Mutating a minibinder against a CRP-like cAMP-binding protein

The target is a CRP-like cAMP-binding protein from Bacteroidota.

Target sequence: MENLKSYLSTISPISEETWTAVSQLFTFEQLNEKEFFIEENKYAEKIAFLEEGCVRAFFTNNEAKEYNKQFFVAPSLIGAYTSLLTKTPNLIPQQALTECKIWIADFNELEKMYELYHDLERLGRKIAEFYFLEKEKKELEMALQNATERYLKFRKQFPNLEQVIPQYHIASYLGISATQLSRLRKNLHTVNY

Starting binder sequence: GFTEDERKEVEFMGQFVADMVKALKAGDEAEYAYLQELVRDAFNLTNAQVDKFIAYFRAELEKNGVPADIQKRILDFIRSLKQ

A model of the two together, with the target as the first chain:
Amino acid sequence: MENLKSYLSTISPISEETWTAVSQLFTFEQLNEKEFFIEENKYAEKIAFLEEGCVRAFFTNNEAKEYNKQFFVAPSLIGAYTSLLTKTPNLIPQQALTECKIWIADFNELEKMYELYHDLERLGRKIAEFYFLEKEKKELEMALQNATERYLKFRKQFPNLEQVIPQYHIASYLGISATQLSRLRKNLHTVNY
Amino acid sequence: GFTEDERKEVEFMGQFVADMVKALKAGDEAEYAYLQELVRDAFNLTNAQVDKFIAYFRAELEKNGVPADIQKRILDFIRSLKQ
């Protein structure tokens, strides 16, 4: 739990009183590779801190083709925020790509504490603002950047992920073919070695 | 059959194979050799997995009407991925 406390403190200061109350909401769990934190068409109830491992958020088209929307690499928060906020079924499942260690909390219980702890509510706002900005950046990158630029951004954002997950997940995330990805990796690794 | 991971791997290799067919039809031997290097770098298959992939690609290449000489070259290459 010390890793969760440290992570939250990097986002916004919280008092020891607030931490003592909030920490009681979290329980430890492990996810095995390929297990789901939240499946498609389920109502989300939980949020989690990803202490170790990697999780993907993806969606599937009518032909069962998967598209990786986002990677979460520890330390990170995970959860189907749209489903949690709107009380609608989740459209974007979140699945472990490695063995994961997570700390899970009920989102409704966390929200009730916003009424009691202003610094917790400020933390929640800062987290939402961060993800809003990241989503807008990703949207612009997909619209405006070429494959090389997106790959270089991916390497900067996730410096060790290429060594951990299969290449087909990376190609899917970048919206490029297997051949394009392999060419980019070979050419850029040769130049930058 | 294929496990879920193997299905994704064979589909990933299928994208290289499609480019190999295009390169060989165009007579672009340099591109074909380069694609072979990319495949060797991208995959680490067991001998049993290579056999499954050979069977899969034999059927796919025939279904798509790929010339027999091109089929042989590509299948020989995939066979060469064995230990």
């Amino acid at each position: 739990m010390e890793n969760l406390k440290s992570y939250l403190s990097t986002i916004s200061p919280i008092s020891e009183e607030t931490w003592t109350a909030v920490s009681q909401l979290f329980t430890f769990e492990q996810l095995n590779e390929k297990e789901f934190f939240i499946e498609e068409n389920k109502y989300a109830e939980k949020i989690a801190f990803l202490e170790e491992g990697c999780v993907r958020a993806f969606f599937t088209n009518n032909e069962a083709k998967e598209y990786n929307k986002q990677f979460f690499v520890a330390p990170s928060l995970i959860g189907a925020y749209t489903s949690l906020l709107t009380k609608t079924p989740n459209l974007i499942p979140q699945q472990a790509l490695t063995e994961c260690k997570i700390w899970i909390a009920d989102f409704n219980e966390l929200e009730k504490m916003y009424e009691l702890y202003h610094d917790l509510e400020r933390l929640g706002r800062k987290i939402a603002e961060f993800y809003f900005l990241e989503k807008e950046k990703k949207e612009l990158e997909m619209a405006l950047q070429n494959a090389t630029e997106r790959y270089l951004k991916f390497r900067k954002q996730f410096p060790n992920l290429e060594q951990v997950i299969p290449q087909y997940h990376i190609a899917s995330y970048l919206g490029i073919s297997a051949t394009q990805l392999s060419r980019l990796r070979k050419n850029l690794h040769t130049v930058n070695y | 059959g294929f496990t879920e991971d193997e299905r994704k791997e064979v589909e990933f290799m299928g994208q290289f194979v499609a480019d190999m067919v295009k390169a060989l039809k165009a007579g672009d031997e340099a591109e074909y050799a380069y694609l072979q290097e990319l495949v060797r770098d991208a995959f680490n298959l067991t001998n049993a997995q290579v056999d499954k992939f050979i069977a899969y690609f034999r059927a796919e290449l025939e279904k798509n009407g790929v010339p027999a000489d091109i089929q042989k070259r590509i299948l020989d290459f995939i066979r060469s991925l064995k230990q």

Every structure and every effect on binding described here is computed, not measured.

Suppose the binder gets isoleucine in place of Phe12 and leucine in place of Phe16. Both sit on its first helix, Phe12 against the target's Gln167, Tyr168 and Ala178, and Phe16 against Ala178, Thr179 and Ser182. What happens to binding?

Result: Predicted binding decreases, so the starting design remains the parent, the design that receives the next mutations. The mutant has no reliable placement, perhaps because smaller aliphatic side chains cover less surface than the rings.

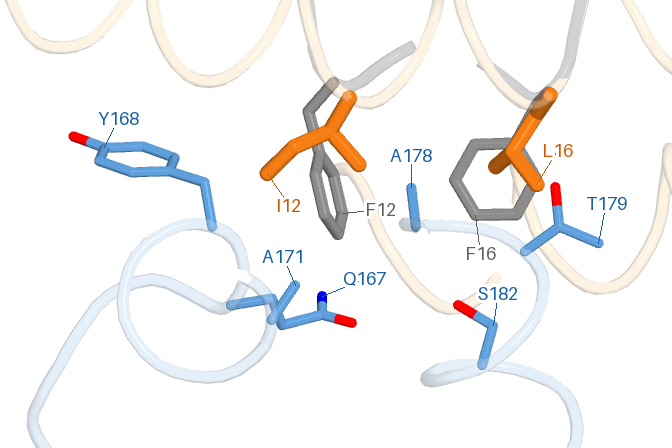
Isoleucine in place of Phe12 and leucine in place of Phe16, overlaid on the parent's pose near target Gln167, Tyr168, Ala178 and Ser182, with old side chains gray, new ones orange and target residues blue. These views use one predicted model apiece and draw its polar contacts as dashes; the text goes by what most predictions agree on, which may be fewer bonds.

Binder Lys8 forms a salt bridge with target Glu66 and rests on Tyr168, close to the like charge of Arg56. Binder Asp19 hydrogen-bonds to target Thr179. Do arginine in place of Lys8 and leucine in place of Asp19 leave binding unchanged?

Result: No, predicted binding goes down, and the parent stays. The pose is uncertain. Arginine keeps the charge, but leucine's side chain cannot hydrogen-bond, which may matter.

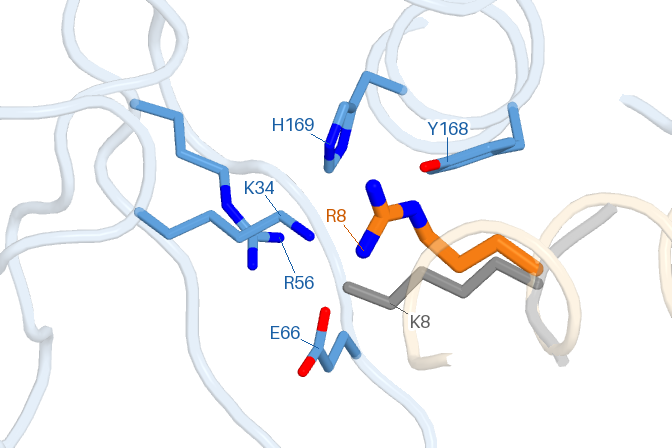
Arginine in place of Lys8, overlaid on the parent's pose near target Arg56, Glu66 and Tyr168.

Leu38, on the binder's second helix, lies against target Ser182 and Lys186. Could tyrosine in place of Leu38, with glutamine in place of Asp19 beside target Thr179, boost affinity?

Result: No, the pair likely reduces it and is dropped. No convincing complex emerges. Tyrosine may be too bulky, or glutamine too long for aspartate's hydrogen bond.

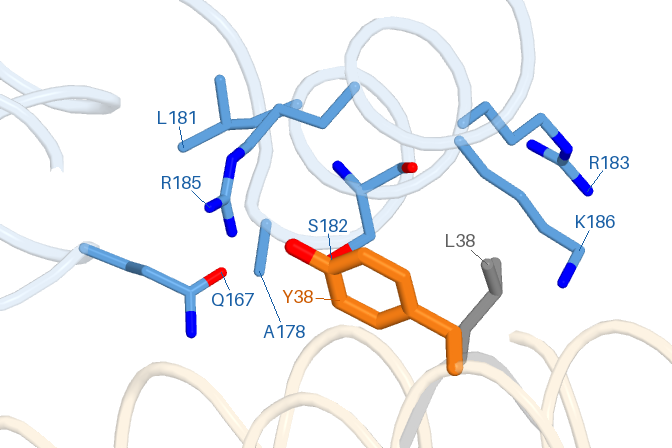
Tyrosine in place of Leu38, overlaid on the parent's pose near target Ser182, Arg183 and Lys186.

Binder Lys8 pairs with target Glu66, and binder Phe16 covers target Ala178, Thr179 and Ser182. How is the favourability of binding affected by histidine in place of Lys8 and glutamate in place of Phe16?

Result: It goes down in the prediction, and the parent is kept. With the pose in doubt, one can only infer that mostly neutral histidine weakens the charge pair, or that glutamate fills the ring's space poorly.

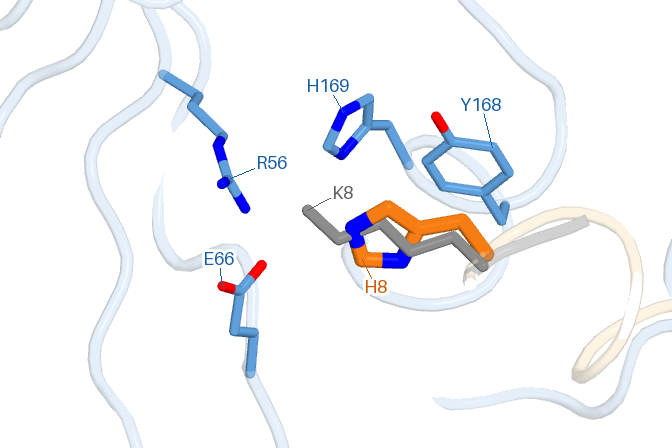
Histidine in place of Lys8, overlaid on the parent's pose near target Arg56, Glu66 and Tyr168.

On the binder's second helix, Glu31 forms a salt bridge with target Arg183, while Tyr34 leans on Arg183 and Lys186. Are aspartate in place of Glu31 and histidine in place of Tyr34 likely to strengthen binding?

Result: No, they probably weaken it, and neither is kept. The mutant cannot be placed with confidence. Both side chains are shorter and may reach Arg183 less well.

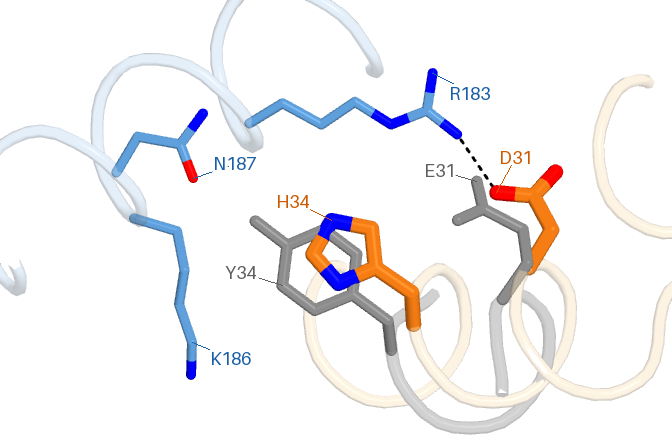
Histidine in place of Tyr34 and aspartate in place of Glu31, near target Arg183 and Lys186.

Now take glutamine in place of Glu9, which rests on target Tyr168, and tyrosine in place of Phe16, which faces target Ala178, Thr179 and Ser182. What happens to binding?

Result: Computed binding decreases, leaving the parent unchanged. Both mutations are conservative, and no trustworthy pose is available to explain the loss.

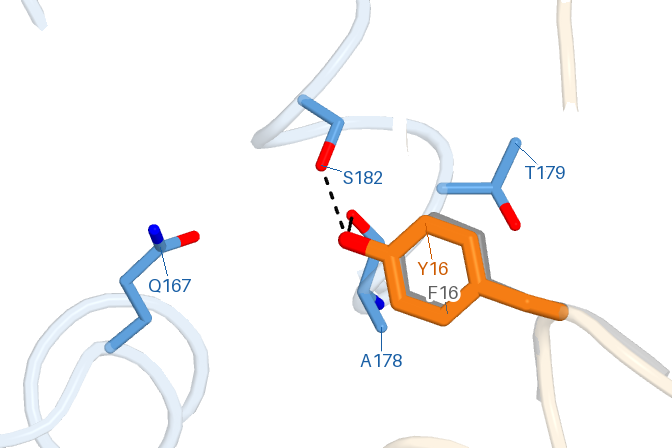
Tyrosine in place of Phe16, near target Gln167, Ala178, Thr179 and Ser182.

Binder Phe12 touches target Gln167, Tyr168 and Ala178, and binder Gln15 hydrogen-bonds to the backbone of Ala178. Do tyrosine in place of Phe12 and glutamate in place of Gln15 leave binding unchanged?

Result: No, predicted binding goes up greatly, and this mutant becomes the parent. Tyr12 keeps the ring's contacts and also reaches target Ala171. Glu15 keeps the backbone hydrogen bond, while binder Asp19 loses its packing against Thr179 but stays hydrogen-bonded. Tyrosine may fill the site better, and a negative charge may suit the start of the target helix at Ala178, though their contributions cannot be separated.

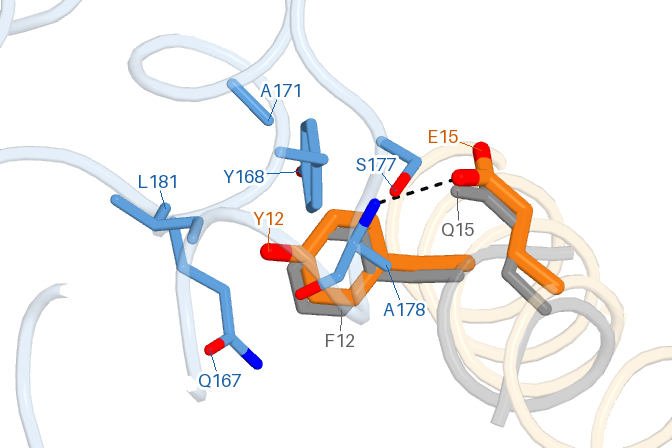
Tyrosine in place of Phe12 and glutamate in place of Gln15, near target Gln167, Tyr168, Ala171 and Ala178.

Binder Glu9 lies on target Tyr168, and Phe43, in a binder loop, only grazes target Gln167. Could tryptophan in place of Glu9 and histidine in place of Phe43 boost affinity?

Result: No, they likely reduce it sharply and are discarded. The complex becomes uncertain. Tryptophan may crowd Tyr168, or Phe43 may help support the binder's own fold.

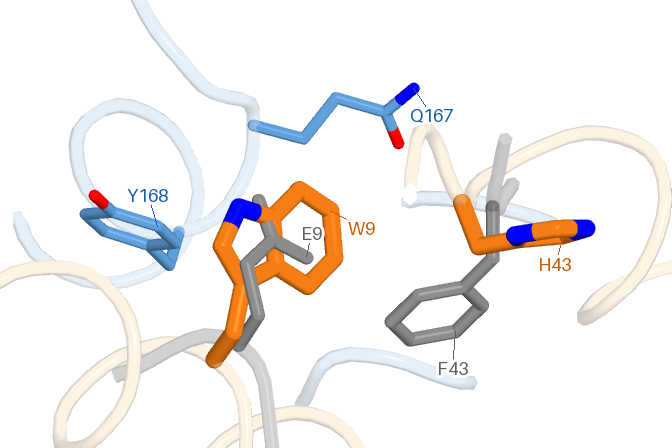
Tryptophan in place of Glu9 and histidine in place of Phe43, near target Gln167 and Tyr168.

Binder Lys8 and Glu31 form salt bridges with target Glu66 and Arg183, respectively. How is the favourability of binding affected by glutamate in place of Lys8 and serine in place of Glu31?

Result: It is predicted to fall steeply, so the parent stands. No dependable pose is found. Plausibly, Glu8 repels Glu66 while serine leaves Arg183 without its charged partner.

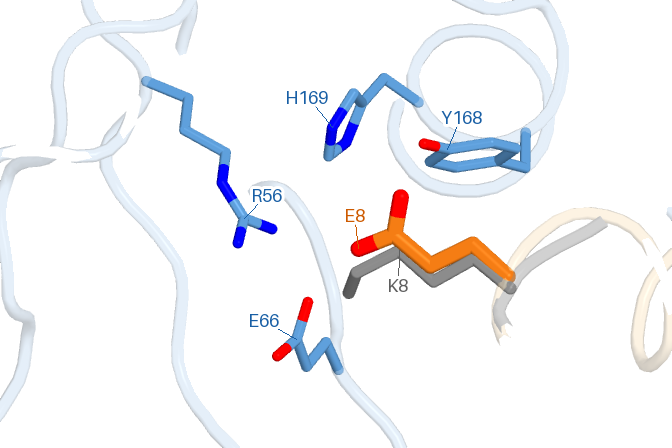
Glutamate in place of Lys8, overlaid on the parent's pose near target Arg56, Glu66 and Tyr168.

Binder Asp19 hydrogen-bonds to target Thr179, and binder Tyr34 lies along target Arg183 and Lys186. Are asparagine in place of Asp19 and isoleucine in place of Tyr34 likely to strengthen binding?

Result: No, they probably weaken it greatly and are not retained. The binder's position is unresolved. Asparagine may be a poorer hydrogen-bond acceptor, and isoleucine offers the basic target residues no polar group.

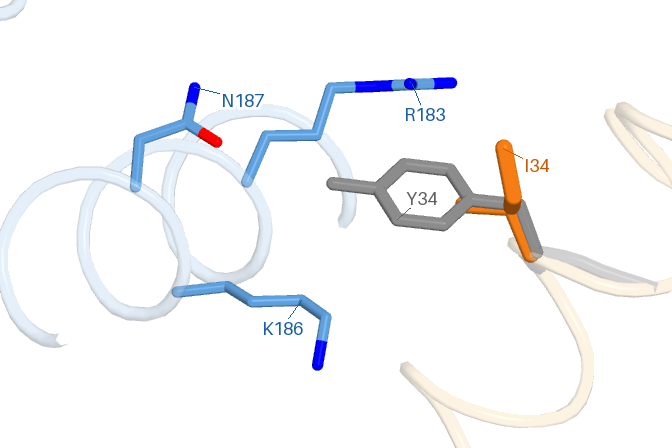
Isoleucine in place of Tyr34, overlaid on the parent's pose near target Arg183 and Lys186.

Consider tyrosine in place of Glu4, which sits on the first helix near the like charge of target Glu66, together with glutamate in place of Tyr34, which contacts target Arg183 and Lys186. What happens to binding?

Result: Predicted binding increases, and this mutant is the new parent. Tyr4 rests against target Lys34 and hydrogen-bonds to Arg56 and Glu66, while binder Glu34 forms a salt bridge with Arg183. Binder Lys8 no longer sits close to Arg56, and binder Asp41 loses its salt bridge to Lys186. Relieved repulsion and new polar contacts probably outweigh that loss, but neither mutation is tested alone.

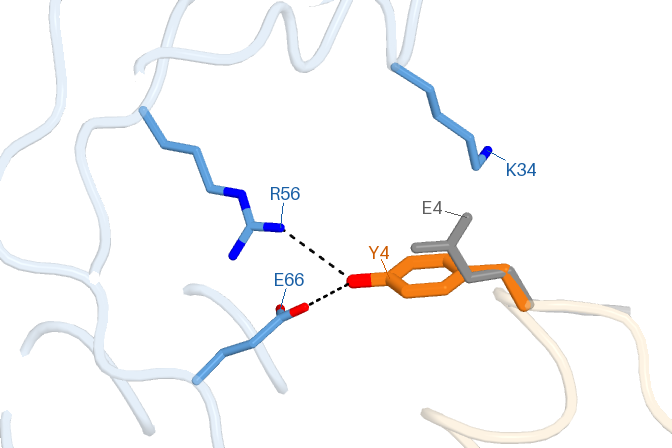
Tyrosine in place of Glu4, near target Lys34, Arg56 and Glu66.

Binder Tyr4 now engages target Lys34, Arg56 and Glu66, and binder Glu34 pairs with target Arg183. Do arginine in place of Tyr4 and aspartate in place of Glu34 leave binding unchanged?

Result: No, computed binding goes far down, and the parent is retained. Asp34 bridges to both Arg183 and Lys186, but Arg4 makes no lasting target contact. Binder Lys8 is again near Arg56, and binder Ala42 loses its backbone hydrogen bond to target Gln167. Losing the tyrosine's contacts seems the likelier cause.

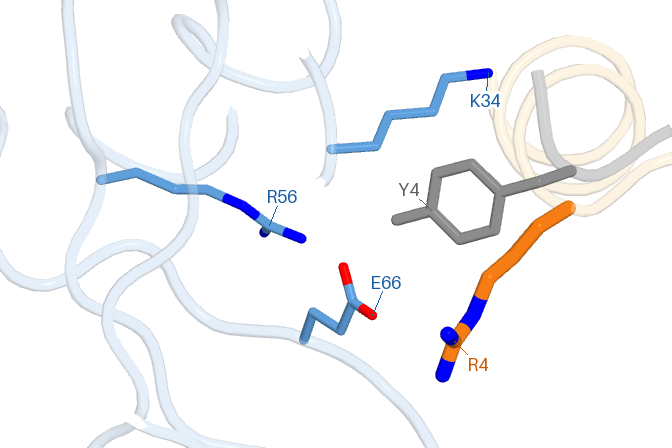
Arginine in place of Tyr4, near target Lys34, Arg56 and Glu66.

Binder Lys8 contacts target Glu66 and Tyr168, while binder Glu15 hydrogen-bonds to the backbone of target Ala178. Could glutamate in place of Lys8 and leucine in place of Glu15 boost affinity?

Result: No, a large loss is expected, and both are set aside. The modelled placement is unreliable. Charge reversal beside Glu66 could be responsible, as could leucine's inability to accept the hydrogen bond.

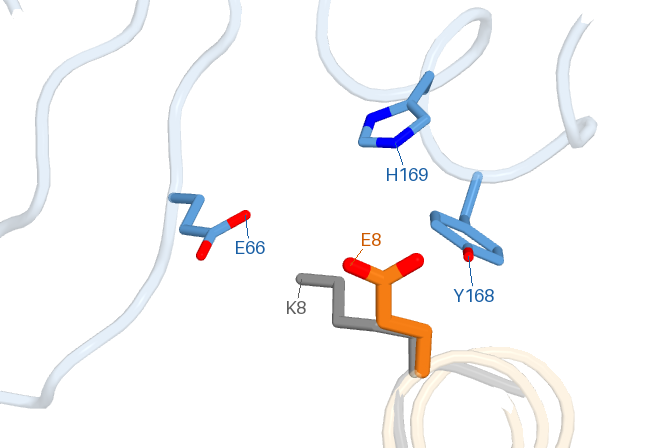
Glutamate in place of Lys8, overlaid on the parent's pose near target Glu66 and Tyr168.

Binder Tyr4 hydrogen-bonds to target Arg56 and Glu66, and binder Leu38 now nestles against target Ser182 and Arg183. How is the favourability of binding affected by methionine in place of Tyr4 and methionine in place of Leu38?

Result: It drops heavily in the prediction, so the parent holds. Met38 keeps leucine's contacts, but Met4 finds no stable partner. Binder Asp5 gains packing against target Lys34 and binder Asp41 a hydrogen bond to target Gln167, yet Ala42 loses its bond to Gln167 and Lys8 nears Arg56. Again, the missing tyrosine is the likely explanation.

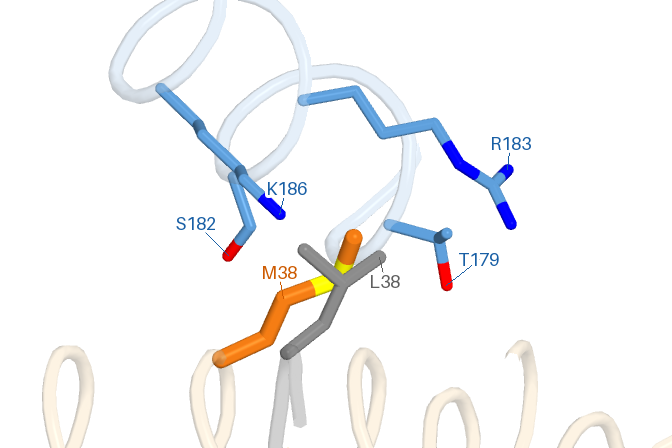
Methionine in place of Leu38, near target Thr179, Ser182, Arg183 and Lys186.

Binder Asp5 forms a salt bridge with target Lys34, near the like charge of Glu33, and binder Glu9 touches target Tyr168. Are asparagine in place of Asp5 and glutamine in place of Glu9 likely to strengthen binding?

Result: No, they probably weaken it severely and are dropped. Gln9 still touches Tyr168, but Asn5 only brushes Glu33, Lys34 and Tyr168. Hydrogen bonds from binder Tyr4 to Glu66 and binder Ala42 to Gln167 also disappear. The salt bridge may be worth more than relief from Glu33.

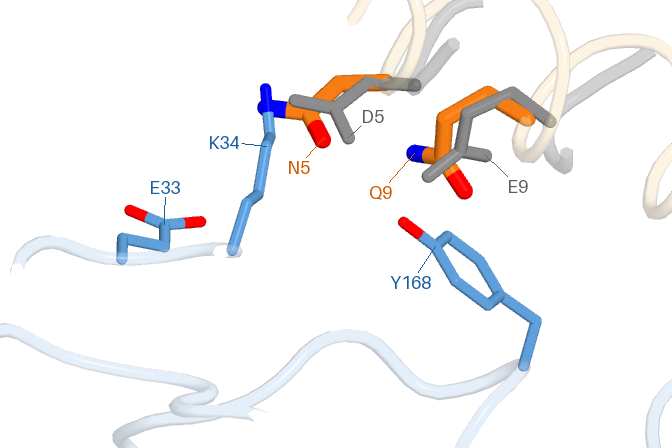
Asparagine in place of Asp5 and glutamine in place of Glu9, near target Glu33, Lys34 and Tyr168.

Suppose the binder carries serine in place of Phe16, which covers target Ala178, Thr179 and Ser182, and tyrosine in place of Leu38, which meets Ser182 and Arg183. What happens to binding?

Result: Predicted binding decreases greatly, and the parent stays. No clear pose emerges. Serine may leave a gap against this target helix, while tyrosine may crowd it.

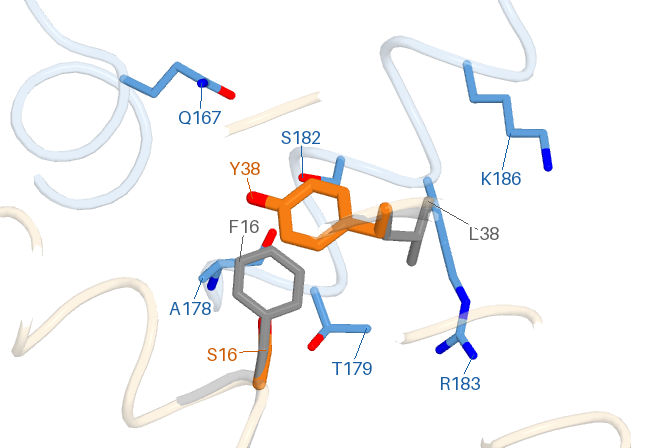
Tyrosine in place of Leu38 and serine in place of Phe16, overlaid on the parent's pose near target Ala178, Thr179, Ser182 and Arg183.

Binder Asp5 pairs with target Lys34, and binder Glu31 with target Arg183. Do asparagine in place of Asp5 and leucine in place of Glu31 leave binding unchanged?

Result: No, modelled binding goes down sharply, and neither is carried forward. The arrangement is uncertain, but neutral side chains cannot preserve either salt bridge, a plausible cause.

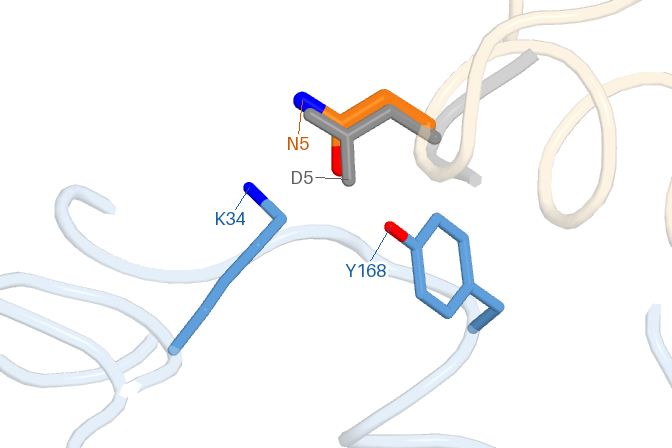
Asparagine in place of Asp5, overlaid on the parent's pose near target Lys34 and Tyr168.

Binder Lys8 reaches target Glu66 and Tyr168, and binder Asp19 hydrogen-bonds to target Thr179. Could serine in place of Lys8 and asparagine in place of Asp19 boost affinity?

Result: No, they likely reduce it greatly, so the parent is kept. The mutant has no credible placement. Serine lacks lysine's reach and charge, and asparagine may hold Thr179 less well.

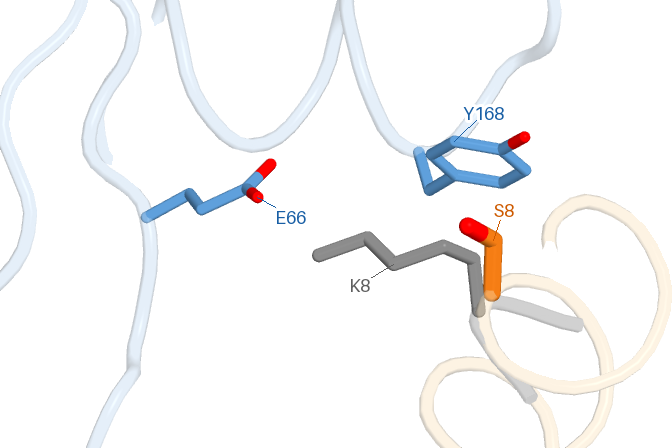
Serine in place of Lys8, overlaid on the parent's pose near target Glu66 and Tyr168.

The best design overall carries tyrosine in place of Glu4, tyrosine in place of Phe12, glutamate in place of Gln15 and glutamate in place of Tyr34. It is predicted to bind far better than the starting design, with a confidently modelled interface.

Final binder sequence: GFTYDERKEVEYMGEFVADMVKALKAGDEAEYAELQELVRDAFNLTNAQVDKFIAYFRAELEKNGVPADIQKRILDFIRSLKQ

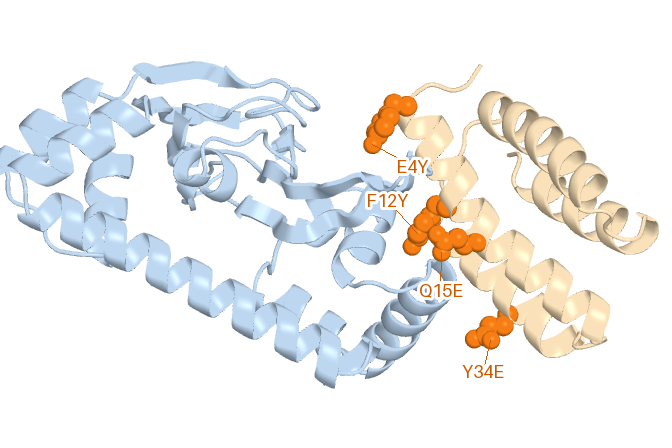
The whole final complex, with the target pale blue, the binder pale orange and side chains that differ from the start as orange spheres.

Because all mutations come in pairs, preferences at single positions are inferences. On the binder's first helix, the predictions favor aromatic side chains: Tyr4 against target Lys34, Arg56 and Glu66, Tyr12 against Gln167, Tyr168, Ala171 and Ala178, and Phe16 against Ala178, Thr179 and Ser182. Around them, they favor Asp5 for target Lys34, Lys8 for Glu66, Glu9 beside Tyr168, Glu15 for the Ala178 backbone and Asp19 for Thr179. On the second helix, they favor glutamates at 31 and 34 facing target Arg183, a medium-sized hydrophobic residue such as Leu38 against Ser182, and Ala42's backbone within reach of Gln167.

The predictions argue against giving up the binder's rings at 4, 12 and 16, neutralizing or reversing its charges at 5, 8, 19 and 31, and adding large aromatics at 9 or 38. Even conservative changes, such as arginine at 8, tyrosine at 16 and aspartate at 31, appear only in mutants predicted to bind less well.